The target is Addiction module antidote protein, from Pseudomonadota.

Target sequence: MSQVLEDGDNDELIRSLGHIAKAKGMAVVAKDSGLGRESLYKALSPGSQPRFETITKVINALGLKISIHT

Starting binder sequence: SSAFEKIISLIKKVKGNSDVEEIFKGVSEILNLAEEADFSKEEFKELERNLSSLIGVLRPLSKKNPKYAGIFEYMIDDIEDTIKEIYKRAFQ

Modelled complex:
Amino acid sequence: MSQVLEDGDNDELIRSLGHIAKAKGMAVVAKDSGLGRESLYKALSPGSQPRFETITKVINALGLKISIHT
Amino acid sequence: SSAFEKIISLIKKVKGNSDVEEIFKGVSEILNLAEEADFSKEEFKELERNLSSLIGVLRPLSKKNPKYAGIFEYMIDDIEDTIKEIYKRAFQ
């Protein structure tokens, strides 16, 4: 998934990453991100505020890239 | 196998626990062990029954703890996925 996100869409980002992680498999995502399963569940839960470092690990584990345009 | 007996013991321990954080840790340990082990067809059938029973305990706990509902949903899906993966190894 390669999406441009607005400031107000942080909760939508978490929800989208959660859906993709479920589709790929939480076991695989936990292993590939270096997060424990419970840390992954918490990070992707609605209303969570994970650190950017944690989000980056999940994005990389999902095979996605962050793009920034000017 | 010794991994099988350990996993069954952990499932029973988690089913008796009322502390949601300990439940999350316990389920994570169960699934980590289950992914790394091989099971006979007979062991898988018993494991599947015990994991399904665990899900039956987790669903009411999710309702009683709505602030953790997202975590419970991910955890239950992860248990279901793990059952499918073990099935493939045991019967393929």

Every structure and outcome here is computed, and none rests on a binding measurement.

What happens when the binder takes isoleucine in place of Gly70, glycine in place of Ile71 and tryptophan in place of Asp78? Gly70 grazes the target's Ser45 and Pro46, and Ile71 rests against its Tyr41 and Lys42. Asp78 lies against its Met26, forms a salt bridge with Arg37 and hydrogen-bonds to Tyr41. The calculation strongly disfavors this variant and finds no reliable binding position. Losing Asp78's polar bonds may contribute, but no change is isolated.

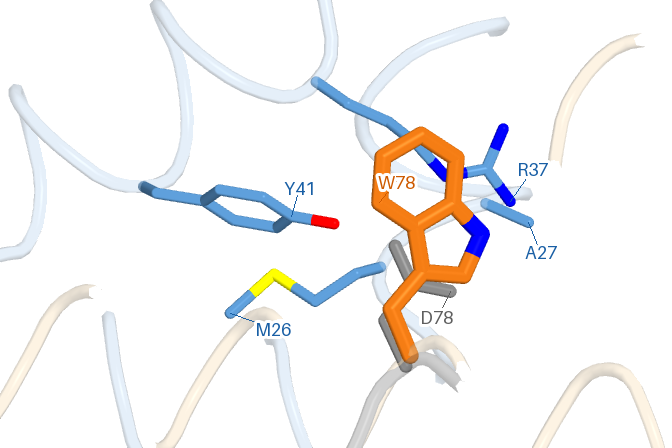
Tryptophan (orange) in place of Asp78 (gray), laid onto the earlier design's pose, with the target's Met26, Arg37 and Tyr41 in blue. Here and below, any dashes link polar atoms that lie close in one sampled model; only those that persist from model to model count as bonds in the text.

What about tyrosine in place of the binder's Lys67, which has no lasting target contact? The variant underperforms in silico. Tyrosine makes no lasting contact either, leaving the loss unexplained.

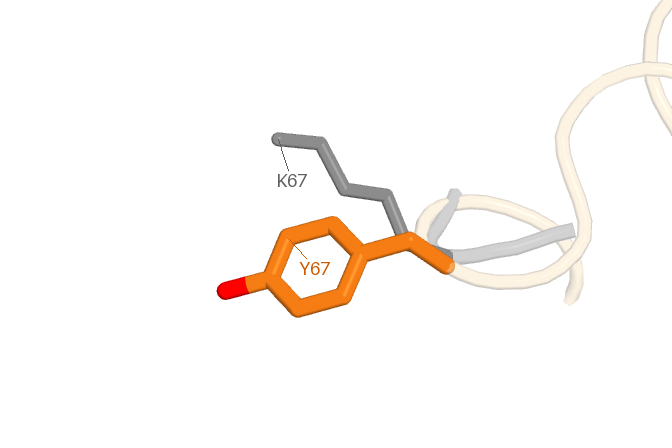
Tyrosine in place of Lys67, with no target residue near enough to draw.

How does the binder fare with valine in place of Leu31, arginine in place of Glu35 and phenylalanine in place of Glu73? Leu31 leans on the target's Arg37, while Glu35 and Glu73 form salt bridges with its Arg37 and Lys22, respectively. Binding is predicted to weaken sharply, and no dependable complex emerges. Removing these acids and putting a positive charge near Arg37 plausibly spoils the charge match.

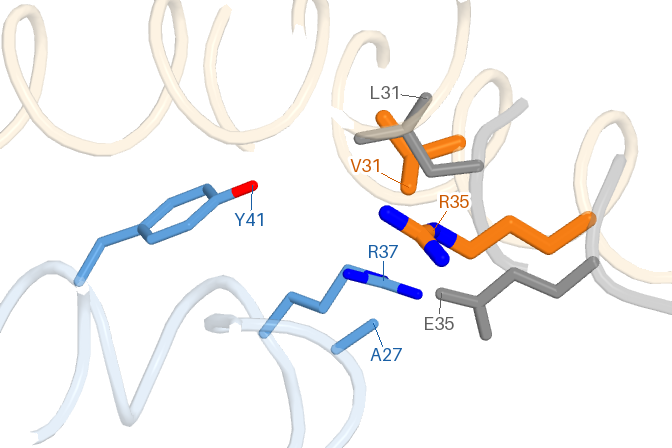
Arginine in place of Glu35 and valine in place of Leu31, near the target's Arg37 and Tyr41.

What follows from glutamine in place of Glu21, glutamate in place of Ser28 and proline in place of Glu35? Glu21 pairs with the target's Lys42, Ser28 touches its Arg37 and hydrogen-bonds to its Glu38, and Glu35 pairs with Arg37. The modelled interface deteriorates. Gln21 only brushes Glu38, Glu28 lies against Arg37, and Pro35 loses contact. The binder's Glu73 also loses its bridge to Lys22. Lost charge pairs probably matter, and proline may distort the helix.

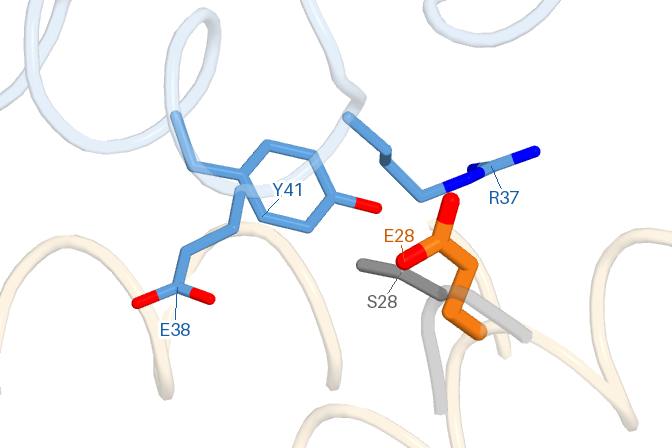
Glutamate in place of Ser28, beside the target's Arg37, Glu38 and Tyr41.

And isoleucine in place of the binder's Phe24, which just skims the target's Glu38 and Lys42? The modelled interface improves, and this variant becomes the reference. Ile24 settles against Glu38, suggesting that a compact, branched side chain fits here better than a flat ring.

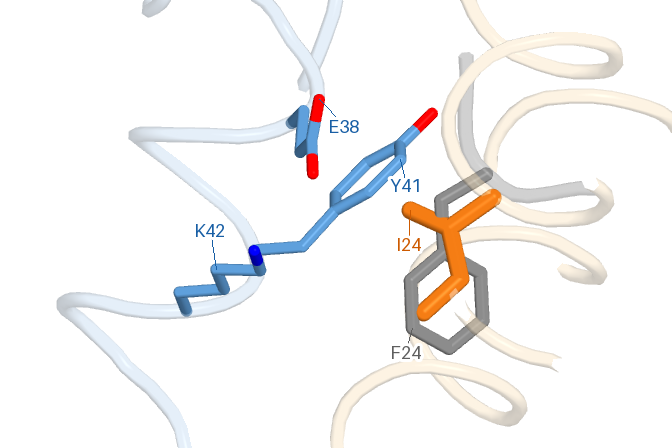
Isoleucine in place of Phe24, beside the target's Glu38, Tyr41 and Lys42.

Suppose the binder has alanine in place of Glu21, lysine in place of Glu35 and phenylalanine in place of Met75? Glu21 pairs with the target's Lys42 while sitting near its like-charged Glu38, Glu35 pairs with its Arg37, and Met75 contacts its Tyr41. This is expected to be a much weaker binder, with no trustworthy placement on the target. A positive residue at 35 may again repel Arg37, though the other changes could also be responsible.

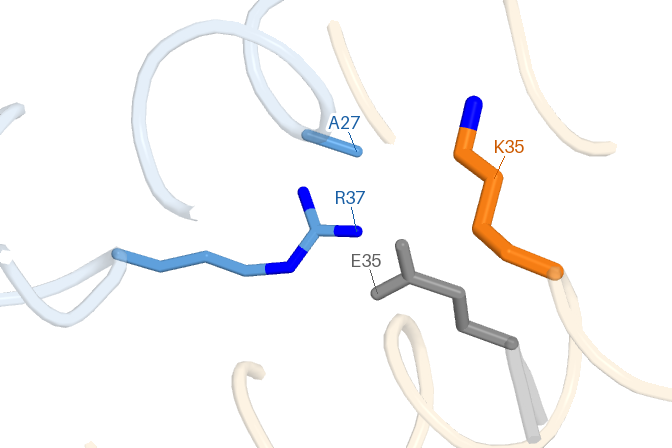
Lysine in place of Glu35, near the target's Ala27 and Arg37.

What comes of threonine in place of Ser18, aspartate in place of Glu35 and valine in place of Ile71? Ser18, in a binder loop, has no stable target contact, Glu35 bridges to the target's Arg37, and Ile71 meets its Tyr41 and Lys42. The calculation favors this variant, and all three changes enter the reference. Thr18 stays out of contact, Asp35 keeps the bridge, and Val71 keeps both neighbors while adding a backbone hydrogen bond to the target's Ser45. Shorter side chains may allow a closer fit, but the credit cannot be divided.

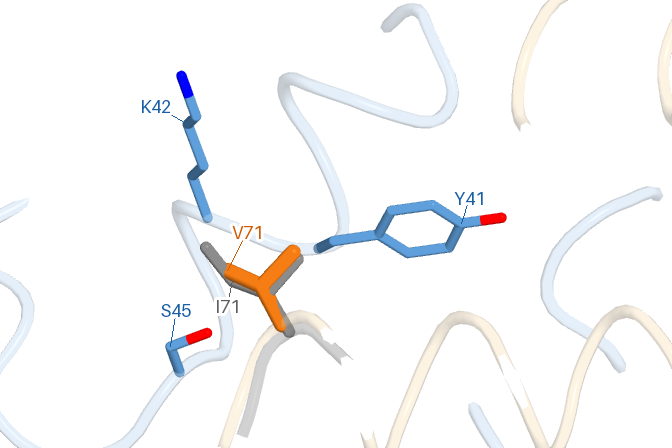
Valine in place of Ile71, with the target's Tyr41, Lys42 and Ser45.

What is the effect of alanine in place of the binder's Ser28, now only lightly touching the target's Arg37, Glu38 and Tyr41? Predicted binding is about the same, so the reference stands. Alanine still grazes Arg37 and Glu38, and the hydroxyl appears dispensable.

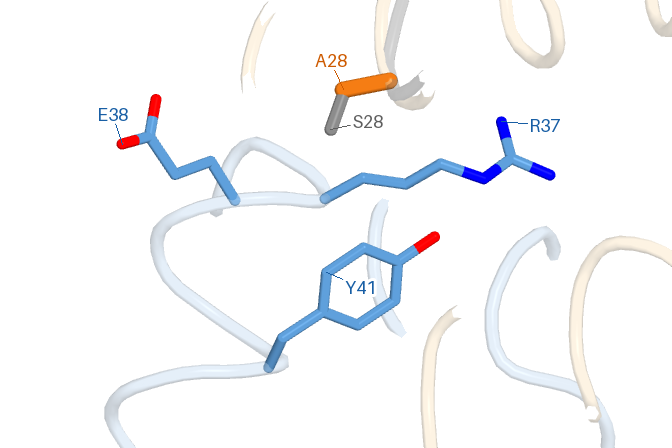
Alanine in place of Ser28, near the target's Arg37, Glu38 and Tyr41.

How about lysine in place of the binder's Arg89, which has no persistent contact with the target? The calculation shows no real preference, and serine at 28 and arginine at 89 both remain. Lysine likely matters little because it keeps the charge and also stays off the interface.

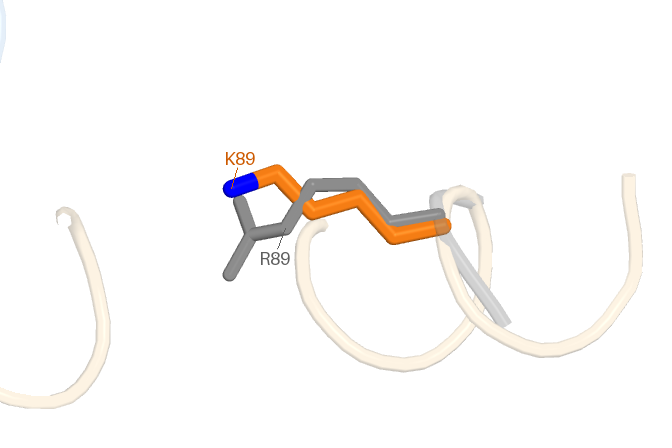
Lysine in place of Arg89, with no target residue within drawing range.

What does leucine do in place of the binder's Val71, which contacts the target's Tyr41 and Lys42 and bonds through its backbone to Ser45? It is predicted to weaken binding. Leu71 retains only the Tyr41 contact. Valine and isoleucine both branch next to the backbone, a shape that may suit this site better.

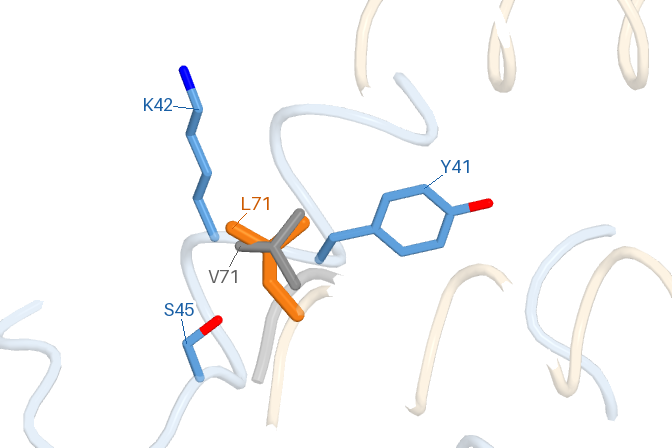
Leucine in place of Val71, with the target's Tyr41, Lys42 and Ser45.

Where do glutamate in place of Asp35, phenylalanine in place of Tyr74 and glycine in place of Asp81 leave the binder? Asp35 pairs with the target's Arg37, and Asp81 skims its Lys22 and Gly25. Tyr74 nestles among its Gly18, Lys22, Met26, Tyr41 and Leu44, hydrogen-bonding to the Leu44 backbone. The variant underperforms badly in silico. Glu35 keeps the bridge, Phe74 keeps the packing without the hydrogen bond, and Gly81 loses contact. The binder's Val71 and Glu73 also lose their bonds to Ser45 and Lys22. The missing hydroxyl and a helix-loosening glycine are both plausible causes.

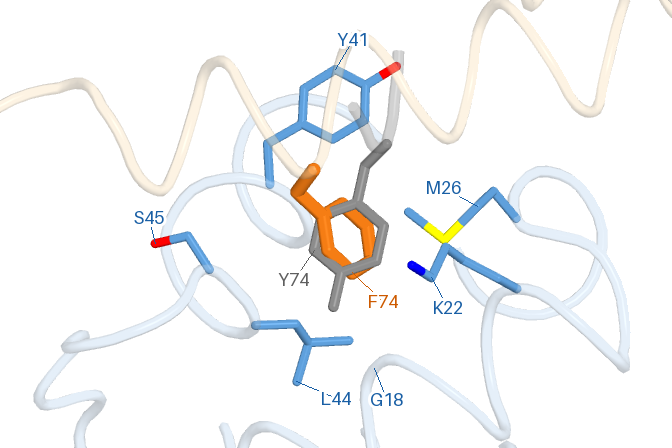
Phenylalanine in place of Tyr74, among the target's Gly18, Lys22, Met26, Tyr41 and Leu44.

What results from tyrosine in place of Lys67, aspartate in place of Gly70 and serine in place of Asp77? Lys67 holds no target contact, Gly70 grazes the target's Ser45 and Pro46, and Asp77 now simply rests against its Lys22. The variant performs about level in silico and is not kept. Tyr67 reaches the target's Pro46, Asp70 pairs with its Arg15, and Ser77 still touches Lys22. Elsewhere, the binder's Ile24 and Ser28 gain contacts, but Glu21 loses its bridge to Lys42 and Val71 leaves Tyr41. Gains and losses seem to cancel.

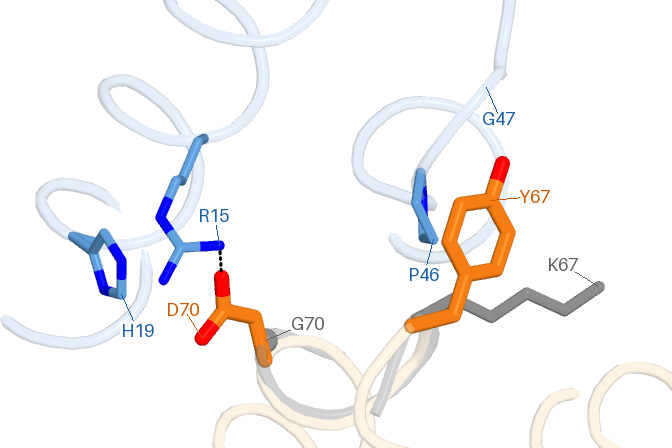
Aspartate in place of Gly70 and tyrosine in place of Lys67, near the target's Arg15 and Pro46, with the old binder laid onto the new pose.

What about isoleucine in place of the binder's Tyr74, whose ring spans the target's surface from Gly18 to Leu44 and whose hydroxyl can bond to the latter's backbone? A weaker binder is expected. Ile74 touches the target's Tyr41, Leu44 and Ser45, but misses Gly18, Lys22 and Met26 and makes no hydrogen bond. Neighboring Val71 and Glu73 lose their polar bonds too. The site seems to need tyrosine's reach.

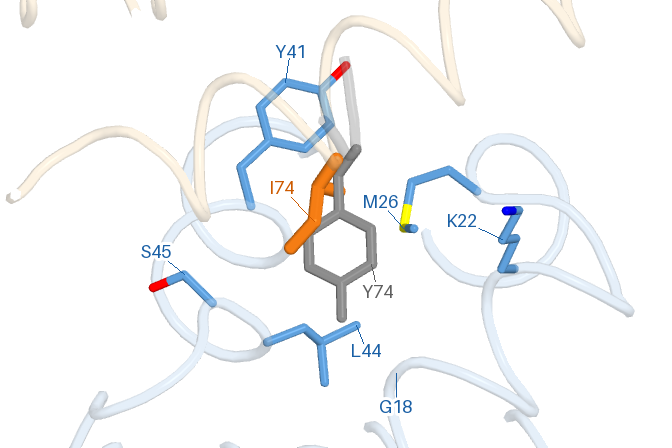
Isoleucine in place of Tyr74, with the target's Gly18, Lys22, Met26, Tyr41, Leu44 and Ser45.

What does serine in place of the binder's Asp77, against the target's Lys22, do alone? The modelled interface is essentially unchanged, and the reference holds. Serine maintains the contact, so the charge seems unnecessary here.

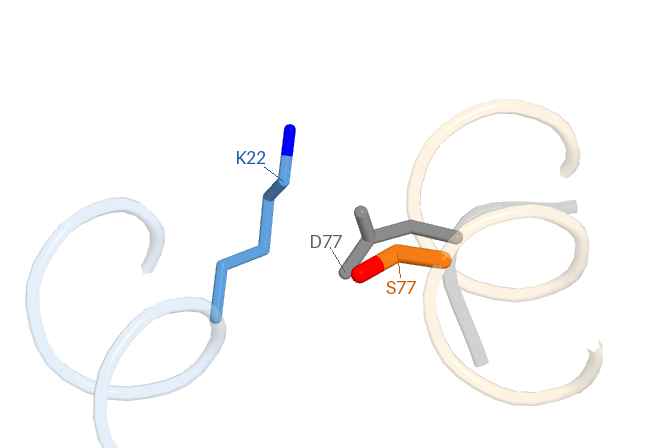
Serine in place of Asp77, beside the target's Lys22.

And aspartate in place of the binder's Asn32, which hydrogen-bonds to the target's Arg37? Predicted binding hardly moves, and Asn32 stays. Asp32 does form a salt bridge, but perhaps adds little because the binder's Asp35 and Asp78 already pair with that arginine.

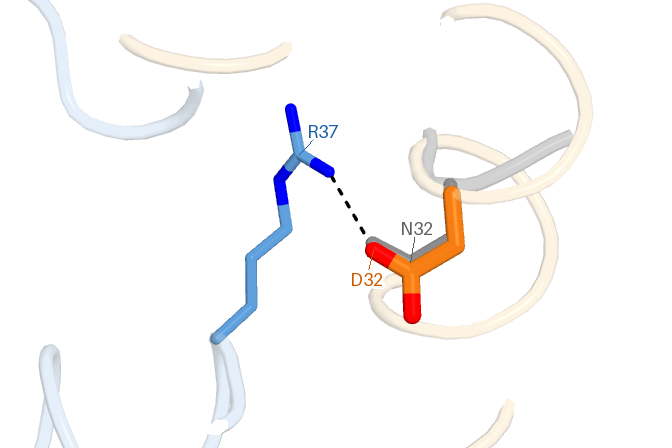
Aspartate in place of Asn32, beside the target's Arg37.

What if aspartate in place of Asn32 and serine in place of Asp77 come with leucine in place of Ile86? Asn32 and Asp77 meet the target's Arg37 and Lys22, while Ile86 has no regular contact. The calculation rates the variant about equal, leaving the reference as it is. Asp32 bridges to Arg37, Ser77 only brushes Lys22, and Leu86 stays clear, so the individually neutral changes appear neutral together too.

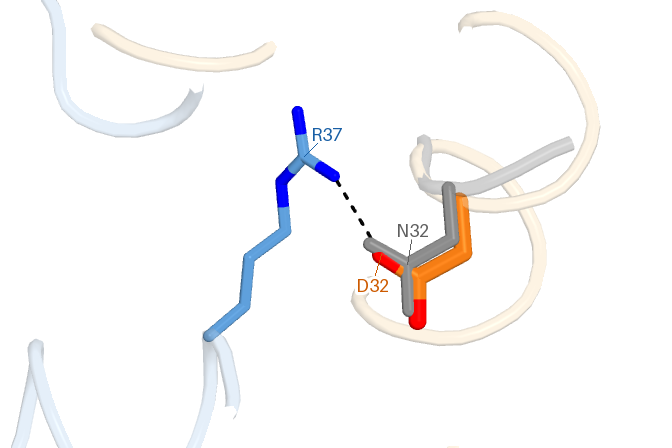
Aspartate in place of Asn32 in the combined variant, with the target's Arg37.

How does the binder respond to glutamine in place of Leu31, tryptophan in place of Val71 and aspartate in place of Met75? Leu31 lies along the target's Arg37, Val71 meets its Tyr41, Lys42 and Ser45, and Met75 adjoins Tyr41. Binding is predicted to weaken greatly, with no credible arrangement of the complex. Bulk at 71 and polar groups replacing hydrophobic ones could each contribute.

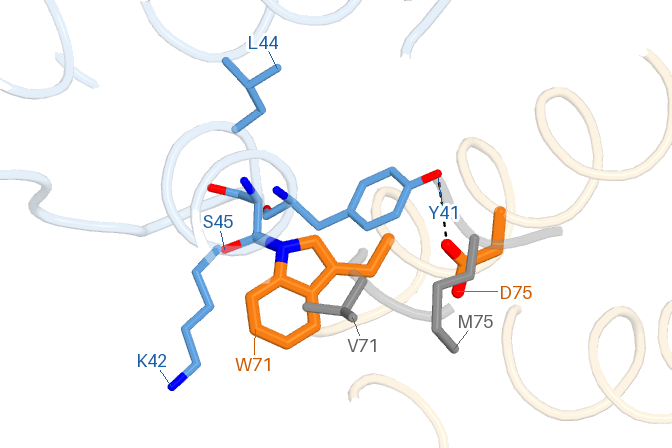
Tryptophan in place of Val71 and aspartate in place of Met75, near the target's Tyr41, Lys42, Leu44 and Ser45.

The best design overall carries Thr18, Ile24, Asp35 and Val71. It outperforms the start in silico, and its interface is predicted with confidence.

Final binder sequence: SSAFEKIISLIKKVKGNTDVEEIIKGVSEILNLADEADFSKEEFKELERNLSSLIGVLRPLSKKNPKYAGVFEYMIDDIEDTIKEIYKRAFQ

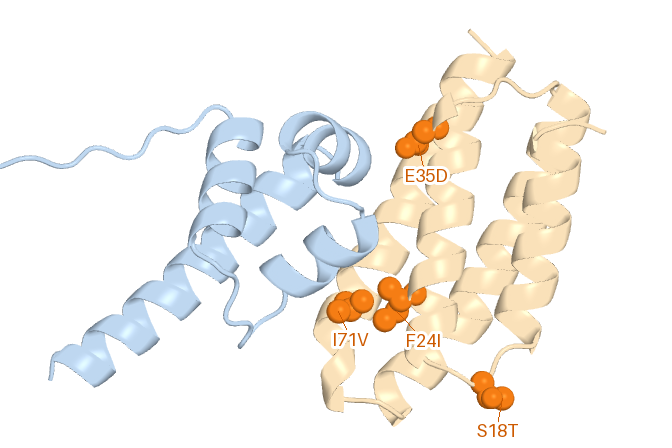
The final complex, with the target pale blue, the binder pale orange and the changed side chains as orange spheres.

The predictions favor a binder that meets this target with two helices. One carries Tyr74, spanning the target's Gly18, Lys22, Met26, Tyr41 and Leu44, together with a compact, branched Val71 and a hydrophobic Met75 against Tyr41. The other lays Ile24 against the target's Glu38 and Leu31 along its Arg37.

The favored designs also answer the target's positive charges with acids: Asp35 and Asp78 for Arg37, Glu73 for Lys22, and Glu21 for Lys42. These acids, like Leu31 and Met75, were changed only in combinations, so their individual worth is uncertain. Binder positions 28, 32, 77, 86 and 89 tolerate the modest changes tried. The calculations argue against leucine at 71, isoleucine at 74 and tyrosine alone at 67 and, less directly, against a positive charge at 35, tryptophan at 71 or 78, and losing the hydroxyl of Tyr74.